A tryptophan in a loop, with a proline beside it, marked the site on bacterial cytochrome c that this 64-residue helical minibinder was modelled against. The rest of the site included more prolines, several aromatic rings and an aspartate.

Target sequence: MRIRNVAWGGLVTAALLSGGWAQAAGDSAAAVERGRYVVSTSGCNDCHTRGYPESGGKVPLEEWLRGNPVGFSGPWGTTYPANLRLVAQSLDEAQWLQAARREMRPPMPWFSLRDMSDEDLRAVYAFIRSLGEPGEAAPEYVPPGVAVNTPYIDFVPRNLPNRQAAR

Starting binder: SKGKEYLDKMYKEFEKEQKEKGKPISPKVKAVADALYEQYKDVDNPILAEMRGNMMKSILAYFN

Structure prediction before any mutation:
Amino acid sequence: MRIRNVAWGGLVTAALLSGGWAQAAGDSAAAVERGRYVVSTSGCNDCHTRGYPESGGKVPLEEWLRGNPVGFSGPWGTTYPANLRLVAQSLDEAQWLQAARREMRPPMPWFSLRDMSDEDLRAVYAFIRSLGEPGEAAPEYVPPGVAVNTPYIDFVPRNLPNRQAAR
Amino acid sequence: SKGKEYLDKMYKEFEKEQKEKGKPISPKVKAVADALYEQYKDVDNPILAEMRGNMMKSILAYFN
């Protein structure tokens, strides 16, 4: 079991040609298909597509990832799920990868994007850019203590019960 | 229930990550976690359960 096995030589050669680096033109449909799978299994639709959780995921593709005008409120202020079609259209691929690595405000699970491979982030980008007309931007972040003029959902309990068995 | 399963999973991941960073979980954060758990656990919709679990972890990481 030697470290000098031919797998190293083969992997180095394959690494020079692997991924979408050299063969992007023939692979765009595959990247879109992979991106759809990643989006479907990573929870992007849960918040960025209106009605997705309530319908059990039965939202037509034409409505996917257009953001949500209903705010998600807590001690962090009020955040809005971005219109990901607009985000992807406003960034090039390198910028998209950099944006995905940033920490984000609650309740966005930014750690899931941080841990996603570059290949999957590129596939997600390709998929989102294939979705068509983006529609309107989601509302902008509202800091704590500033009046919220949109509908919002409060995501941290207030007046915590101290007797859960008390009816 | 699906809600309980996802919340348990996400809290364990939160604990592991905080231990790896050398950050003990504060009593205030534990109280928030307990409250979110009780409020979010009784859901059968697997998409809502996933959303609630991910949101809980994001909230706890923000405050610890």

All structures here were predicted, and all outcomes were computed from their interfaces rather than measured.

At the start, the binder's third helix made most of the contacts, running from target Tyr52 and Pro53, past the Pro106 to Pro109 loop, to that tryptophan, Trp76. Each candidate was a single edit to the best design so far and was compared with it.

## Candidate 1: position 35

The edit p.Ala35Glu, in helix 2, was disfavored by the calculation. Alanine had rested against target Leu160, and with glutamate the binder could not be placed with confidence. A longer, charged side chain probably fitted poorly beside that leucine. The starting design stayed.

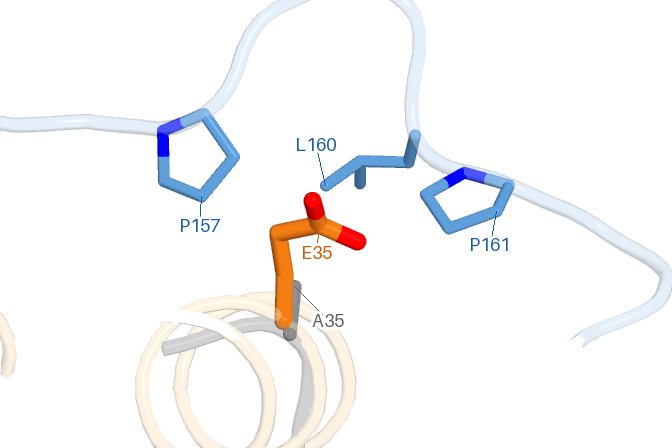
The edit p.Ala35Glu laid onto the earlier pose, with the old side chain gray, the new one orange, and target Pro157, Leu160 and Pro161 blue. In every panel, a dashed line is a polar contact in that particular model; only those that persist from model to model count as bonds in the text.

## Candidate 2: position 52

With p.Arg52Leu, in helix 3, the design was strongly favored by the calculation. Neither side chain held a consistent target contact. Elsewhere, binder Ile59 gained target Pro107 and Phe155, and binder Tyr62 gained Pro75, while binder Ala35 and Leu48 lost Leu160 and Pro53, respectively. The benefit was probably indirect, with leucine helping the helix settle near a nonpolar surface. The edit was carried forward.

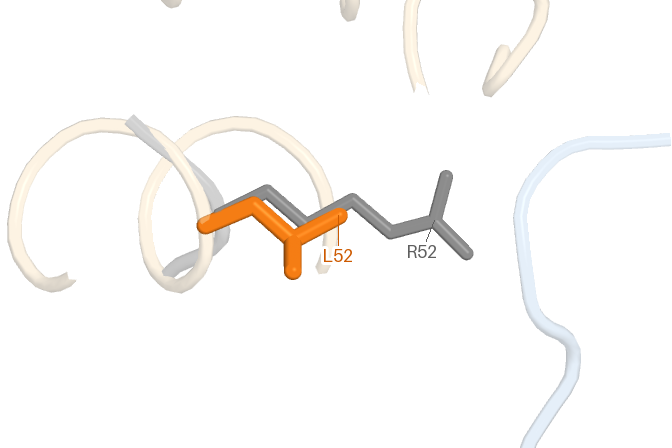
The edit p.Arg52Leu, with no target residue near enough to draw.

## Candidate 3: position 40

Next came p.Tyr40Ile in helix 2, which the calculation disfavored. Neither residue engaged the target steadily in this comparison. Binder Leu48 regained target Pro53, but binder Lys21 came near the similarly charged target Arg114. Repulsion or the missing ring may have mattered, though the contacts gave no clear answer. Tyrosine was retained.

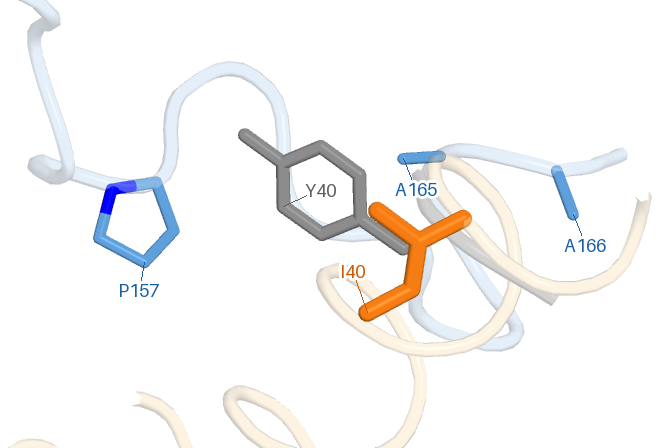
The edit p.Tyr40Ile with target Pro157, Ala165 and Ala166.

## Candidate 4: position 47

Early in helix 3, p.Ile47Glu was heavily disfavored and was dropped. Isoleucine had lain against target Tyr52, Pro53 and Gly56, whereas the glutamate variant had no reliable placement. A carboxylate is costly to remove from water, and this largely nonpolar patch probably offered little in return.

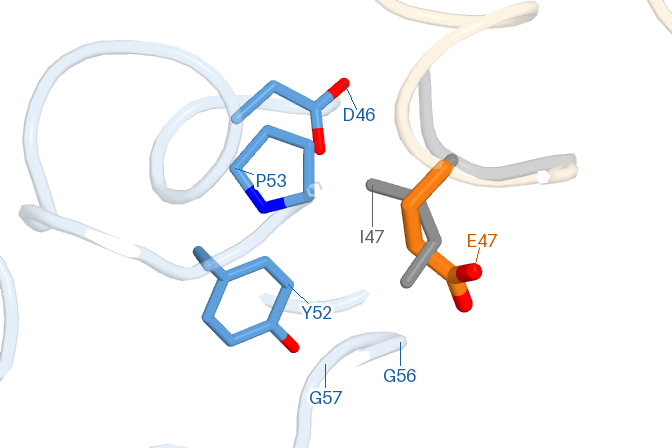
The edit p.Ile47Glu with target Asp46, Tyr52, Pro53, Gly56 and Gly57.

## Candidate 5: position 50

A charge reversal in helix 3, p.Glu50Arg, was favored by the calculation. Glutamate had put a negative charge beside target Asp46. Arginine formed a salt bridge with that aspartate and a hydrogen bond to the backbone of target Ser40. Binder Leu48 also picked up target Pro53, while binder Tyr62 lost Pro75. Turning repulsion into attraction was the likely gain, and Arg50 joined Leu52 in the best design so far.

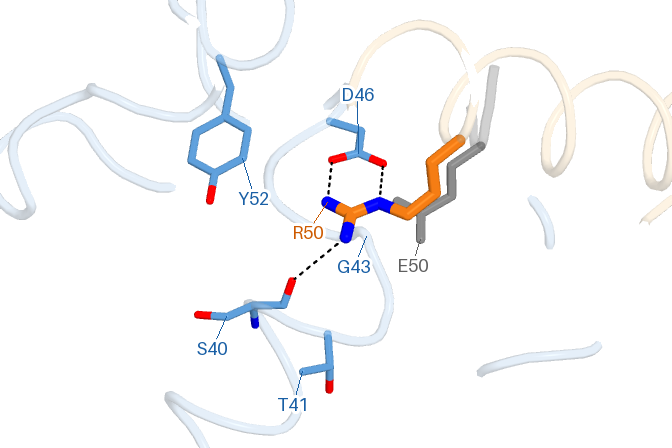
The edit p.Glu50Arg with target Ser40, Thr41, Gly43, Asp46 and Tyr52.

## Candidate 6: position 31

In helix 2, p.Ala31Gln left the ranking essentially unchanged. Both side chains only grazed target Leu160 and Pro161, so the added amide apparently found no useful partner at this edge of the interface. Alanine stayed.

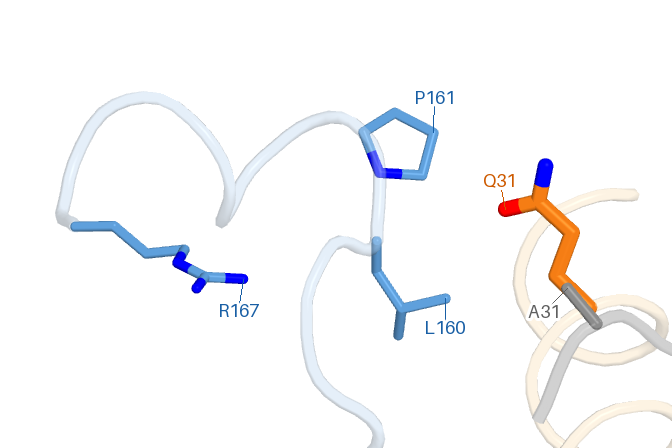
The edit p.Ala31Gln with target Leu160, Pro161 and Arg167.

## Candidate 7: position 50

The edit p.Arg50Asn was disfavored, so arginine remained. Asparagine merely brushed target Asp46, giving up both the salt bridge and the hydrogen bond to Ser40, although binder Tyr62 recovered target Pro75. Polarity alone seemed insufficient, since a short, neutral amide has neither the reach nor the charge of arginine.

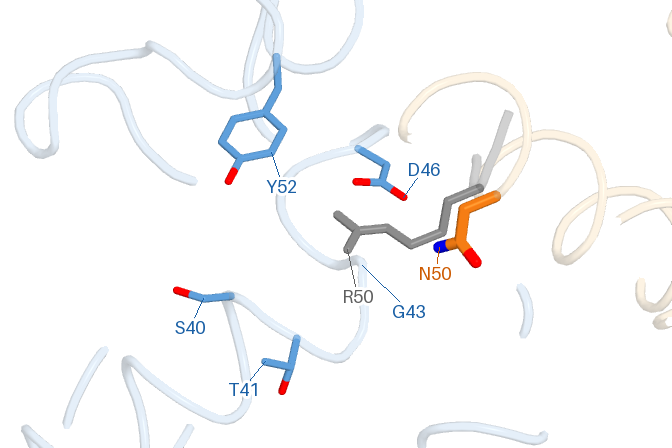
The edit p.Arg50Asn with target Ser40, Thr41, Gly43, Asp46 and Tyr52.

## Candidate 8: position 55

Midway along helix 3, p.Met55Trp was disfavored by the calculation. Methionine had nestled against target Phe72, Pro107 and Phe155. Tryptophan kept those partners and added Cys47, and binder Met51 gained target Pro53, but binder Ile59 lost Pro107. The rigid ring may have made room for itself at a neighbor's expense. Touching more of the target did not improve the design, and methionine was kept.

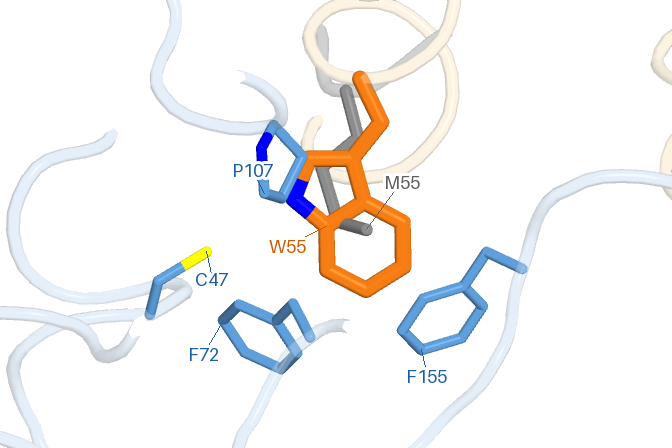
The edit p.Met55Trp with target Cys47, Phe72, Pro107 and Phe155.

## Candidate 9: position 31

Back in helix 2, p.Ala31Pro was disfavored and set aside. Alanine's faint contact with target Leu160 and Pro161 narrowed to Leu160 alone, while binder Tyr62 gained target Pro75. Those shifts explained little. More likely the helix suffered, because proline lacks the backbone amide hydrogen that helical hydrogen bonding uses.

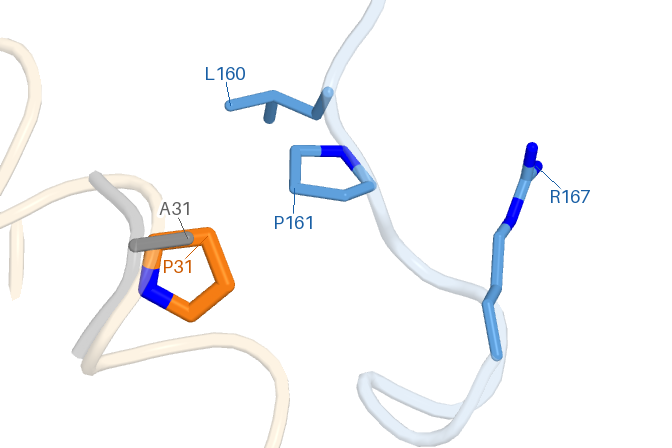
The edit p.Ala31Pro with target Leu160, Pro161 and Arg167.

## Candidate 10: position 55

With p.Met55Ala, the calculation showed no real preference. Of methionine's contacts with target Phe72, Pro107 and Phe155, only a light touch on Pro107 survived. Binder Leu52, however, now met Phe155 and may have compensated. The position seemed to tolerate a smaller residue better than a bulkier one. The best design so far kept methionine.

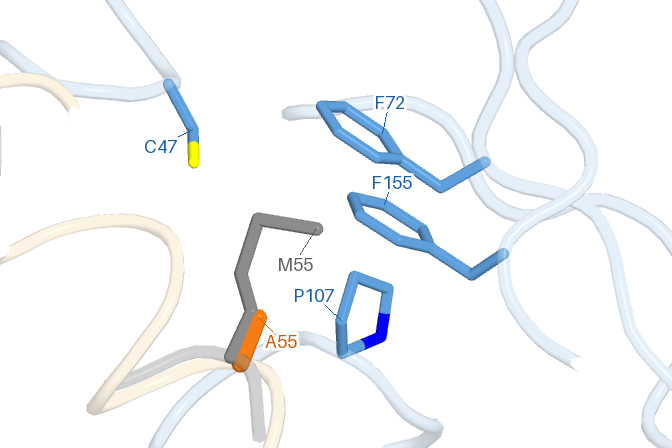
The edit p.Met55Ala with target Cys47, Phe72, Pro107 and Phe155.

## Candidate 11: position 50

An aromatic replacement, p.Arg50Tyr, was strongly disfavored. The salt bridge to target Asp46 and the hydrogen bond to Ser40 gave way to glancing contacts with Thr41, Ser42, Gly43 and Asp46. Like asparagine, tyrosine removed the positive charge, and fitting a stiff ring into this polar spot may have added to the cost. Arginine stayed.

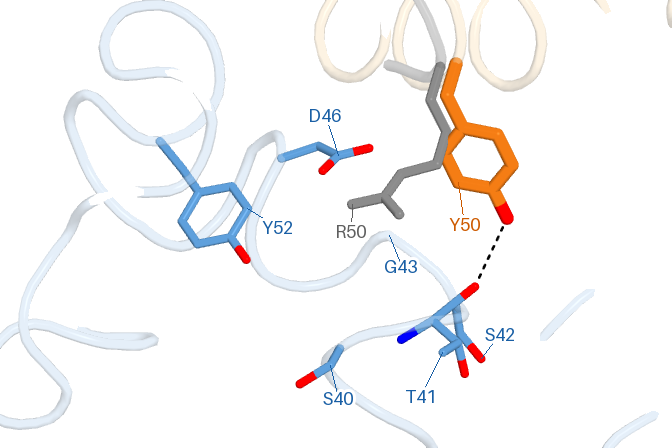
The edit p.Arg50Tyr with target Ser40, Thr41, Ser42, Gly43, Asp46 and Tyr52.

## Candidate 12: position 31

The edit p.Ala31Gly was neither favored nor disfavored, and was not adopted. Alanine's marginal contacts with target Leu160 and Pro161 disappeared at no evident cost. That supported the idea that proline's penalty here had come from the backbone.

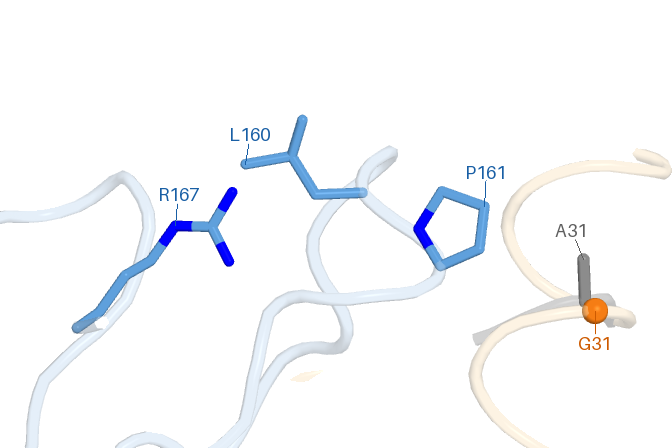
The edit p.Ala31Gly with target Leu160, Pro161 and Arg167.

## Candidate 13: position 58

In helix 3, p.Ser58Tyr was sharply disfavored by the calculation. Serine had sat against target Pro107 and Phe111 while hydrogen bonding to the backbone of Pro107 and Met108. With tyrosine, the prediction gave no trustworthy arrangement of the complex. The helix probably approached this loop too closely to admit a large ring, and serine was retained.

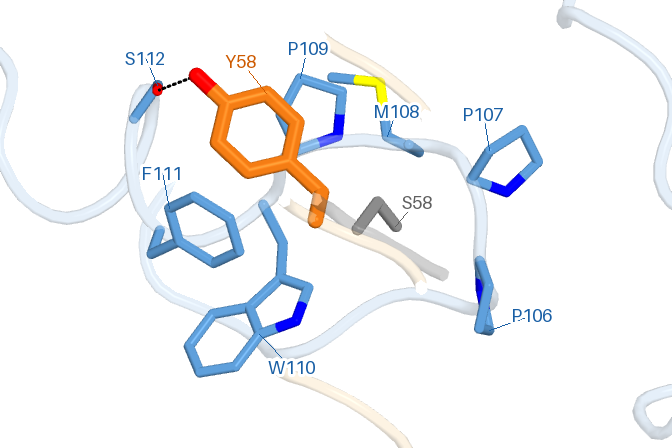
The edit p.Ser58Tyr with the target stretch from Pro106 to Ser112.

## Candidate 14: position 40

Removing a hydroxyl through p.Tyr40Phe was disfavored. In the best design so far, tyrosine leaned on target Phe155, and phenylalanine did the same. Binder Leu52 and Tyr62 gained target Phe155 and Pro75, respectively, while binder Lys21 approached the like charge of Arg114. The contacts did not settle the cause, although tyrosine's hydrogen bond to the Phe155 backbone in the starting design hinted at a role for the hydroxyl. The edit was dropped.

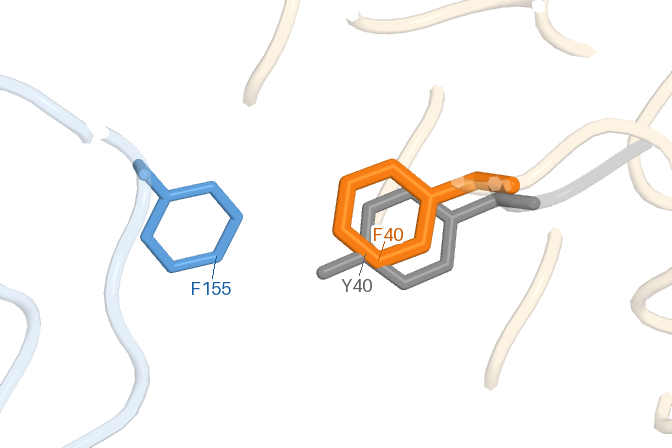
The edit p.Tyr40Phe with target Phe155.

## Candidate 15: position 40

At the same position, p.Tyr40Leu was disfavored by the calculation and discarded. Leucine did not maintain tyrosine's contact with target Phe155. Since phenylalanine had kept that contact and still fallen behind, tyrosine's ring and hydroxyl together may have suited the position better than a purely nonpolar group.

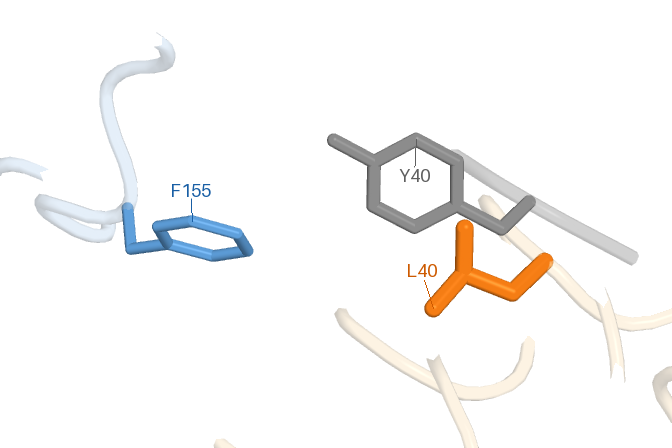
The edit p.Tyr40Leu with target Phe155.

## Candidate 16: position 61

Near the end of helix 3, p.Ala61Phe was favored by the calculation. Alanine had made no lasting target contact, whereas phenylalanine reached Trp110 and Phe111. Binder Leu52 also met target Phe155, and binder Glu17 in helix 1 formed a salt bridge with target Arg114, though binder Lys21 brought a positive charge near it too. Covering the two aromatic side chains with another ring plausibly drove the gain. The edit was carried forward.

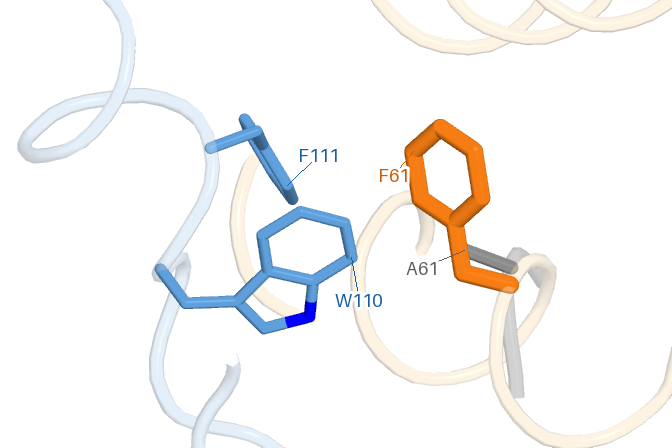
The edit p.Ala61Phe with target Trp110 and Phe111.

## Candidate 17: position 58

The edit p.Ser58Asp was disfavored. Serine had touched target Pro107 and hydrogen bonded to the Met108 backbone. Aspartate contacted Pro107, Met108 and Pro109 and made a hydrogen bond to Trp110 instead, while binder Phe61 lost its contact with Trp110. Partly burying a charge and disturbing the neighboring ring probably outweighed the new bond. Serine remained.

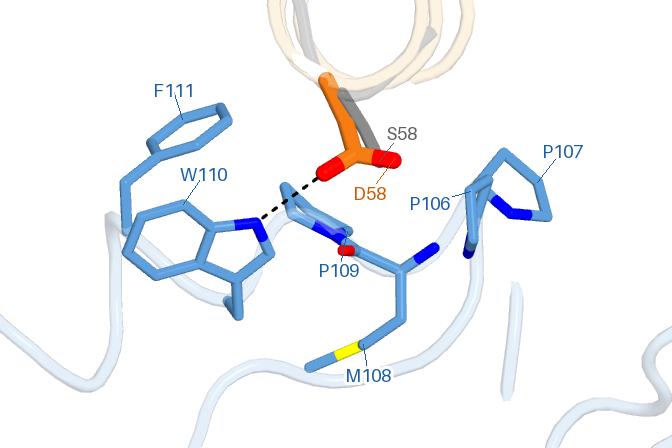
The edit p.Ser58Asp with the target stretch from Pro106 to Phe111.

## Candidate 18: position 32

In helix 2, p.Val32Thr came out about level and was not taken up. Valine had skimmed target Pro157 and Leu160, threonine skimmed only Leu160, and binder Tyr62 lost target Pro75. A polar side chain of similar shape apparently mattered little at this margin.

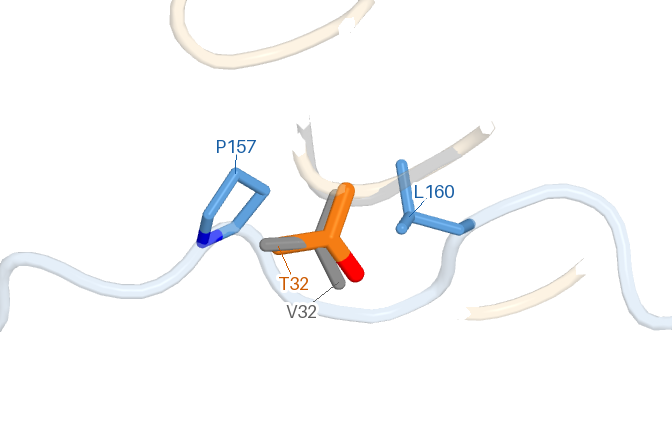
The edit p.Val32Thr with target Pro157 and Leu160.

## The resulting design

The best design overall was candidate 16, which combined p.Glu50Arg, p.Arg52Leu and p.Ala61Phe. The calculation strongly favored it over the start, and its interface was predicted with confidence.

Final binder: SKGKEYLDKMYKEFEKEQKEKGKPISPKVKAVADALYEQYKDVDNPILARMLGNMMKSILFYFN

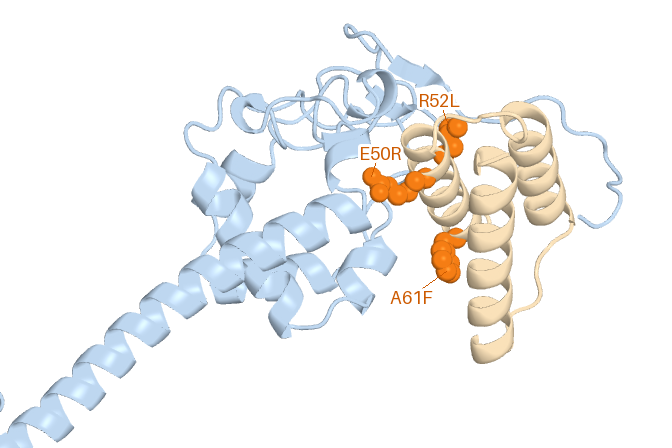
The whole final complex, with the target pale blue, the binder pale orange and the side chains that differ from the start as orange spheres.

Against this target, the predictions favored a helix with a largely nonpolar face and a few well-placed polar groups. On the binder, that meant hydrophobic Ile47 against target Tyr52 and Pro53, a long, positive Arg50 facing Asp46, a small, neutral Ser58 bonding to the Met108 backbone, and aromatic Phe61 over Trp110 and Phe111. Near target Phe155, they preferred leucine to arginine at binder position 52, and tyrosine to every alternative tried at 40. Binder Ile59, Tyr62 and Phe63 covered the patch around target Pro75 and Trp76, though no edit tested them.

Binder positions 31 and 32 tolerated some variation, and position 55 accepted alanine. The predictions favored avoiding glutamate at 35 and 47, loss of the positive charge at 50, tryptophan at 55, a bulky or acidic residue at 58, and proline at 31.